# A helical minibinder for a peptidase S74 domain-containing protein

Target sequence: MKRAISFSFAAFLAAVSFQVKAQEVAQTNVQPVNNALAMVTKLEPVSFNYDKTWVEKLKLPSTSQYGFVGADAKTAVPSVVAVEAKQYPAGKNAFNAATLTKVDYERLLPLLVASIKEQQAQIEELKRELSSLKSQNAK

Starting binder sequence: DIKKILKILININPKNYEEMVEMIKELAEQAKKGDPGKDDESKEKITKKIDKKMKKLEEIFIILIILLKKVE

The predicted pose of the binder on its target:
Amino acid sequence: MKRAISFSFAAFLAAVSFQVKAQEVAQTNVQPVNNALAMVTKLEPVSFNYDKTWVEKLKLPSTSQYGFVGADAKTAVPSVVAVEAKQYPAGKNAFNAATLTKVDYERLLPLLVASIKEQQAQIEELKRELSSLKSQNAK
Amino acid sequence: DIKKILKILININPKNYEEMVEMIKELAEQAKKGDPGKDDESKEKITKKIDKKMKKLEEIFIILIILLKKVE
């Protein structure tokens, strides 16, 4: 009786403990980011306004925007660009669609992290070159 | 948290810029002392490299500021 009850309780606790451990979403094909600095510096920051017709049809911001020209960004760094189809009314019981091409900030952020790490590595290399130059001149 | 990461990156970038400015000052000091090392061409090459990297730092900083404003 005691051992049978203790065994069932231990099996229940083990099962509960297994269920409490959350499942982790697996990530596959993990690769380092290379040349992020070269990619990000192809993006040209600009100031722009949306066309008034599209502001009205798609309810876009009417004020001046800081950002990137979506089409140019797609050509330069397609991996950070999101393309969205937006619908607008085109008469009774009719809709048309327009394409909105924008830089996606969540896709851009990892490239910015990698770019800054590349810049730190470049600074360390420049320090070594400067030290080497100073050592050569001291001879 | 995107905003937190962006704030960290914005603090790192000015430090990197300051380090490059100090290297340019060091090269300028060597030129003033009349240390005409046999490598004046090498000093000019290093200075040009640093200047190019500083311009890239400025480009990255502008993008960081734009992104921070978009998430605020």

The site on the target, a peptidase S74 domain-containing protein, ran along a long helix from Tyr105 to Asn137 and took in a neighbouring patch around Thr41, Pro45 and Phe68. The 72-residue binder laid two helices against it, and its starting sequence served as the initial working design. Nothing here was made or measured; all structures and binding effects are predictions.

## Binder helix 2, from Leu57 to Leu67

The first design changed binder Leu57, which rested against target Gln119, to Tyr. The model rated it less likely to bind, and Leu stayed. Tyrosine hydrogen-bonded to target Gln122 and the Gln119 backbone, but binder Lys56 lost its hydrogen bonds and Ile60 left target Ile116. The ring may have displaced its neighbours.

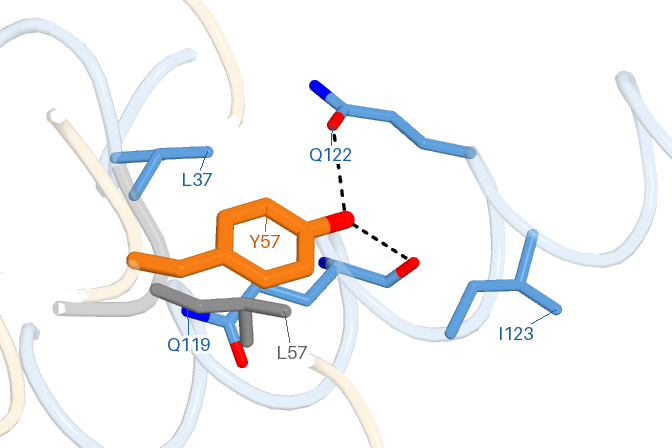
Leu57 to Tyr near target Gln119 and Gln122, with the old side chain gray, the new one orange and target residues blue. Throughout, dashed lines are the polar contacts of just the one model drawn; the description keeps to bonds found in a majority of the models.

Binder Ile63, lodged against target Phe68 and Leu112, was replaced with Val. Binding became far less likely by the model, and the replacement was dropped. No reliable pose emerged, but valine is a carbon shorter and may have underfilled this hydrophobic spot.

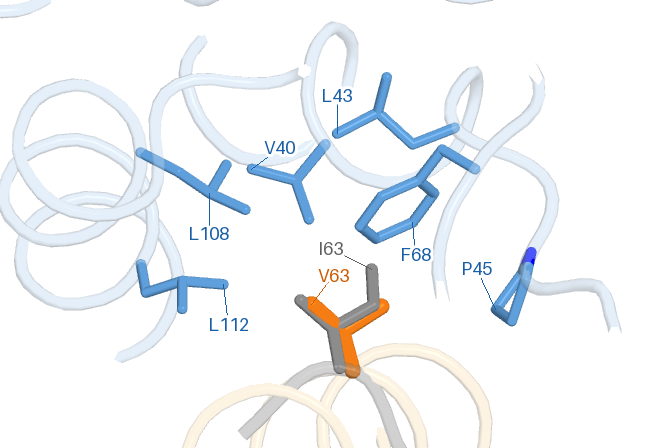
Ile63 to Val, with target Phe68, Leu108 and Leu112.

Next came binder Leu67 to Tyr, where leucine had touched target Tyr105 and Leu108. This design was much less likely to bind, according to the model, and was set aside. It could not be placed with confidence; possibly the space was too tight for a ring carrying a hydroxyl.

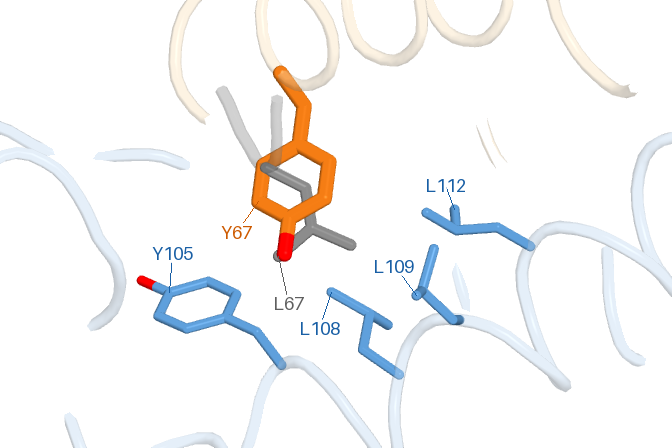
Leu67 to Tyr beside target Tyr105 and Leu108.

## Binder helix 1 along the long target helix

Binder Met23 lay across target Leu126, Lys127 and Leu130 before its replacement with Phe. The predicted chance of binding fell sharply, so Met remained. The model found no convincing complex. A rigid ring may be unable to follow a surface that flexible methionine can.

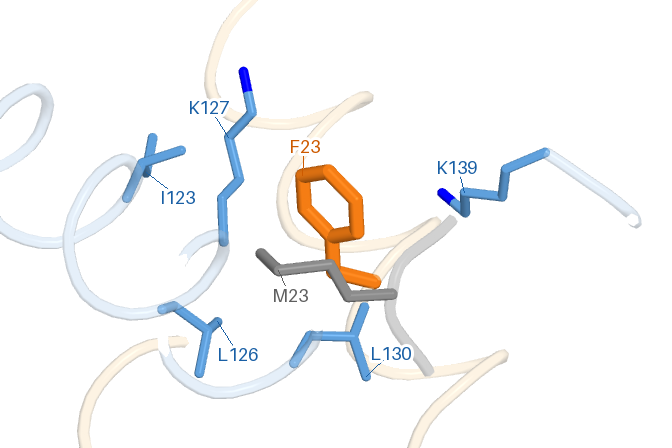
Met23 to Phe near target Leu126, Lys127 and Leu130.

Another design took binder Glu19 to Asp. Glutamate had touched target Ile123 and formed a salt bridge with Lys127, while sitting near the like-charged Glu124. The model judged the design far less likely to bind, and it was discarded. Aspartate kept the salt bridge but lost Ile123, and binder Lys56 and Ile60 came away from target Thr41. Length probably mattered as well as charge.

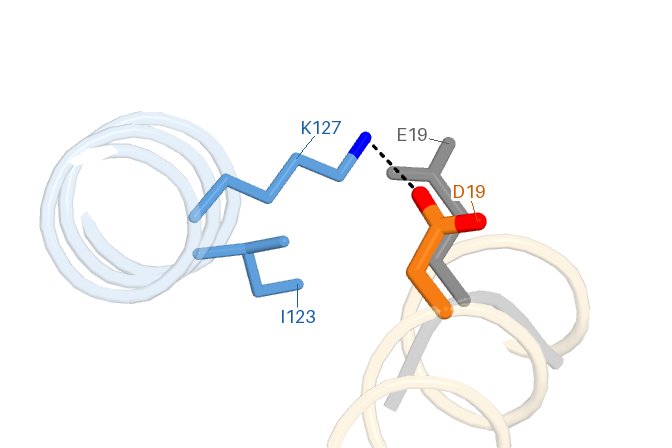
Glu19 to Asp, with target Ile123 and Lys127.

Binder Ile5, in contact with target Leu109, became Asn. By the model, binding was much less likely, and Ile was retained. Asparagine only grazed Leu109, and the binder's contacts with target Thr41 again suffered. A polar amide presumably made a poor cover for leucine.

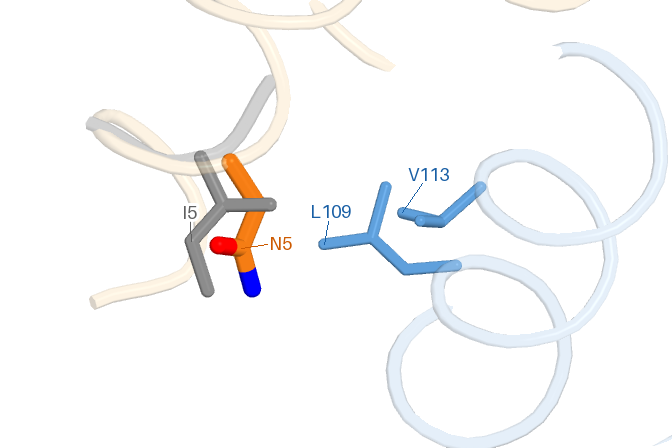
Ile5 to Asn beside target Leu109 and Val113.

Binder Glu26 to Lys altered a residue that leaned on target Leu130 and made a salt bridge with Lys134. This left the design far less likely to bind in the model, and it went no further. There was no trustworthy pose, though repulsion from Lys134 is a plausible cause.

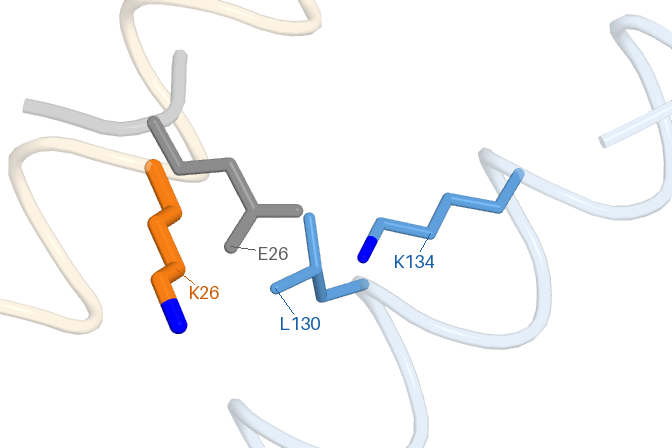
Glu26 to Lys near target Leu130 and Lys134.

Binder Asn16, whose only partner was target Ile123, was changed to Gln. The model found this design more likely to bind, and it became the working design. Glutamine still touched Ile123 and added hydrogen bonds to target Gln119, Gln120 and the Ile116 backbone. The extra methylene apparently brought the amide within reach of them.

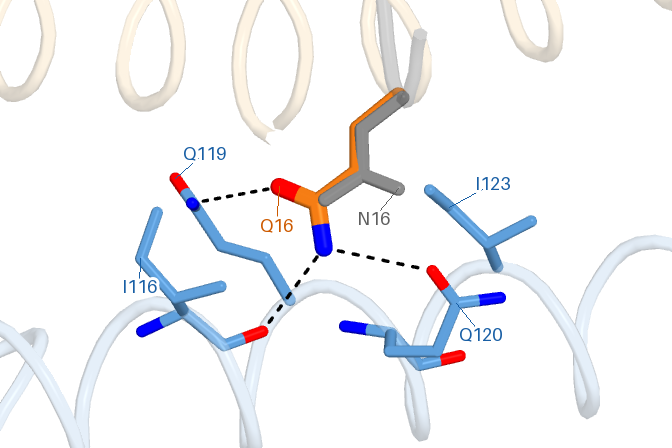
Asn16 to Gln among target Ile116, Gln119, Gln120 and Ile123.

## Positions across both binder helices

One design combined binder Glu26 to Ala, at target Leu130, with Leu67 to Gly, at target Tyr105 and Leu108. Its modelled likelihood of binding dropped steeply, and neither replacement was kept. No dependable pose was obtained. Both changes removed contact surface, and glycine also tends to loosen helices, so either could have been responsible.

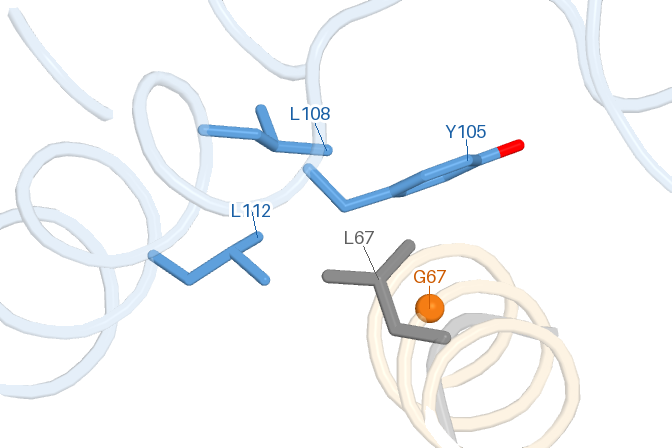
Leu67 to Gly, with target Tyr105, Leu108 and Leu112.

Binder Met20 to Lys was paired with Glu59 to His. The methionine had rested on target Ile123 and Leu126, while the glutamate hardly reached target Thr41. The pair was predicted to be far less likely to bind and was rejected. The binder's placement was uncertain. A charge against hydrophobic residues may have been costly, but histidine's part could not be separated.

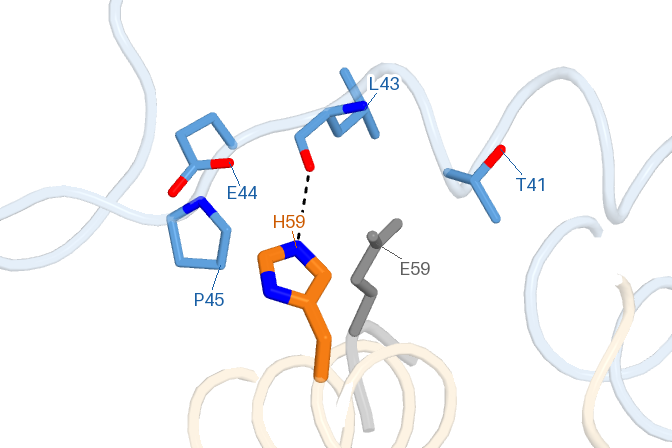
Glu59 to His near target Thr41, Glu44 and Pro45.

Binder Leu9, which spanned target Leu112, Val113 and Ile116, became Ile, and Ser42, at the fringe of target Leu133, became Tyr. The model made binding much less likely, leaving the working design unchanged. Tyrosine settled on Leu133, but isoleucine held only Ile116. Branching nearer the backbone may have cost it reach, although neither replacement was tried alone.

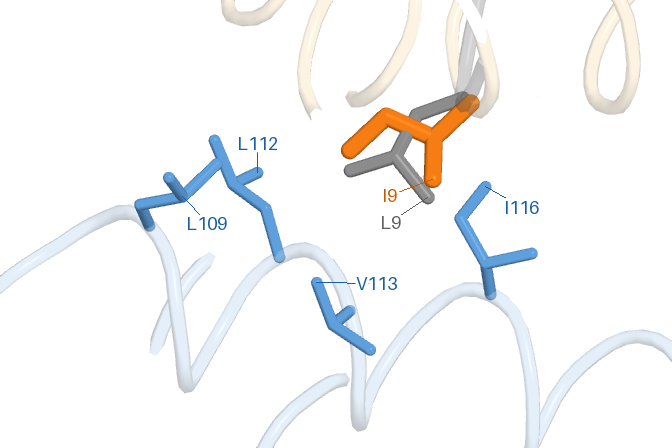
Leu9 to Ile facing target Leu112, Val113 and Ile116.

Binder Ile2 to Met came together with Glu59 to Lys. Isoleucine had touched target Glu106 and Leu109, and glutamate had just brushed target Thr41. The result was more likely to bind, by the model, and both replacements entered the working design. Methionine kept the old contacts and added target Tyr105. Lysine lay against target Thr41 and Pro45, hydrogen-bonded to the Thr41 and Leu43 backbones, and formed a salt bridge with Glu44. Its long, positive side chain seemed suited to these carbonyls and the acid, but the gain could have come from either replacement.

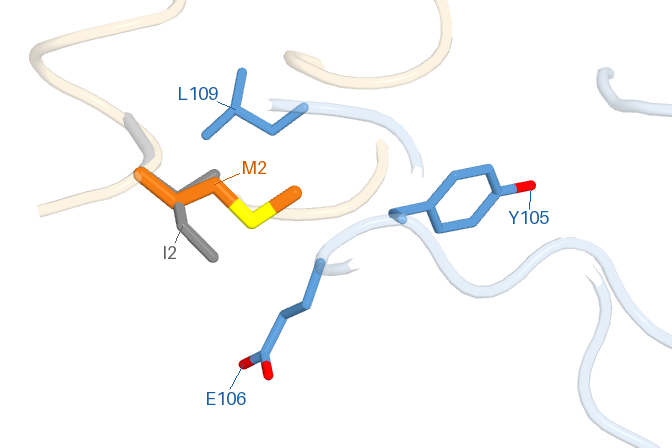
Ile2 to Met beside target Tyr105, Glu106 and Leu109.

## Contacts from target Leu109 to Asn137

Binder Ile5, still on target Leu109, was changed to Thr. The model considered the design about as likely to bind as before, so Ile stayed. Threonine maintained the contact. Unlike asparagine, it shares isoleucine's branching and has a methyl group, which may have been enough.

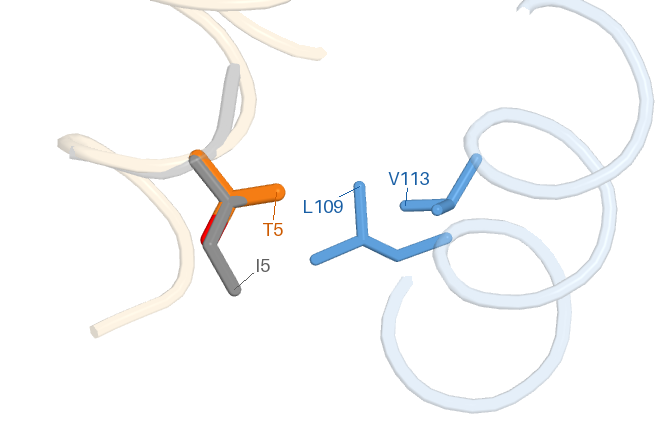
Ile5 to Thr, with target Leu109 and Val113.

A further design made binder Met20 to His and Met23 to Phe, where the methionines had together covered target Ile123, Leu126, Lys127 and Leu130. Binding was computed to be far less likely, and both methionines were retained. Histidine touched only Ile123, phenylalanine scarcely met Lys127, and binder Glu19 lost its salt bridge. The rings probably fitted this stretch poorly. Phe23 had already fared badly alone, so the effect of His20 remained unclear.

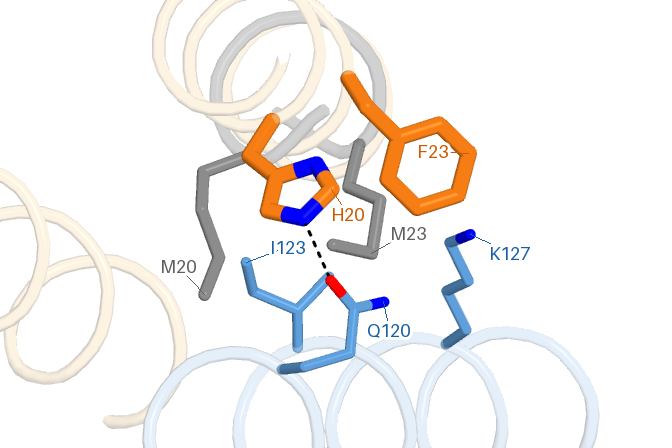
Met20 to His and Met23 to Phe near target Gln120, Ile123 and Lys127, with the old binder laid onto the new pose.

Binder Asp39, at the margin of target Leu133 and Asn137, was replaced with Leu, as was Ile50, which touched target Leu126. The predicted likelihood of binding hardly moved, and the working design stood. Leu39 made fuller contact with both neighbours and Leu50 kept Leu126, while binder Met20 lost Leu126. Gains and losses may have cancelled.

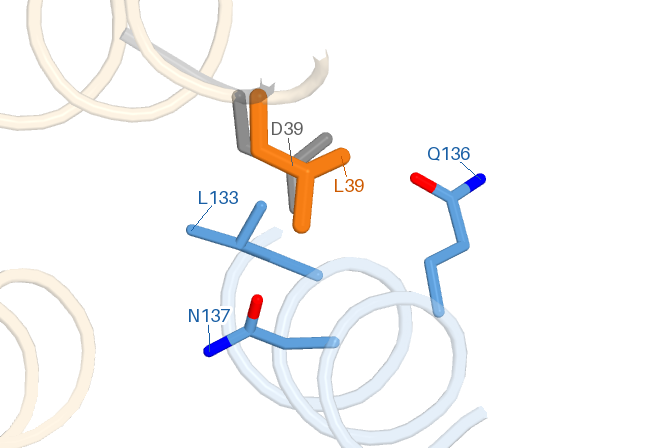
Asp39 to Leu near target Leu133 and Asn137.

Binder Gln16 to Asn was combined with Asp39 to Glu. Glutamine had been hydrogen-bonded to target Ile116, Gln119 and Gln120, while aspartate barely met Leu133 and Asn137. The model rated this design less likely to bind, and it was not adopted. Glu39 reached Asn137, but Asn16 kept only its Ile123 contact. The missing hydrogen bonds were the likely cause, in line with the earlier single replacement at position 16.

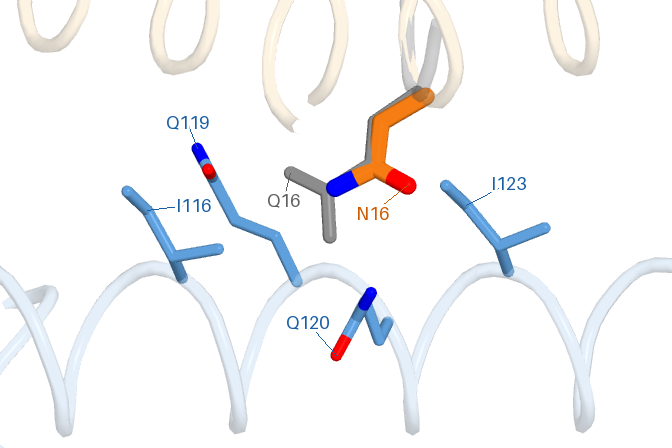
Gln16 to Asn, with target Ile116, Gln119, Gln120 and Ile123.

## The whole interface

The best design carried Ile2 to Met, Asn16 to Gln and Glu59 to Lys. By the model, it was far more likely to bind than the starting binder, and its interface was predicted with confidence.

Final binder sequence: DMKKILKILININPKQYEEMVEMIKELAEQAKKGDPGKDDESKEKITKKIDKKMKKLEKIFIILIILLKKVE

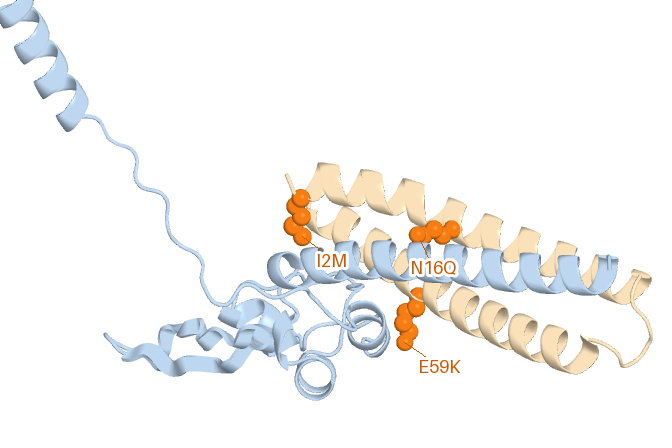
The final complex, with the target pale blue, the binder pale orange and the side chains that differ from the start as orange spheres.

The predictions favored closely fitted aliphatic side chains along the target's hydrophobic stripe: binder Leu67 at Tyr105 and Leu108, Ile63 at Phe68 and Leu112, and flexible Met23 at Leu126 and Leu130. Leu9 and Met20 also appeared worth keeping, though they were changed only in pairs. Position 5 accepted Ile or Thr against target Leu109.

At polar sites, the model preferred reach and complementary charge: binder Gln16 for target Gln119 and Gln120, Glu19 for Ile123 and Lys127, and Glu26 for Lys134. Lys59 by target Glu44 and Met2 by target Tyr105 were favored as a pair. The predictions argued against aromatic rings at binder positions 23, 57 and 67, shorter side chains at 16, 19 and 63, Asn at 5, and a positive charge at 26.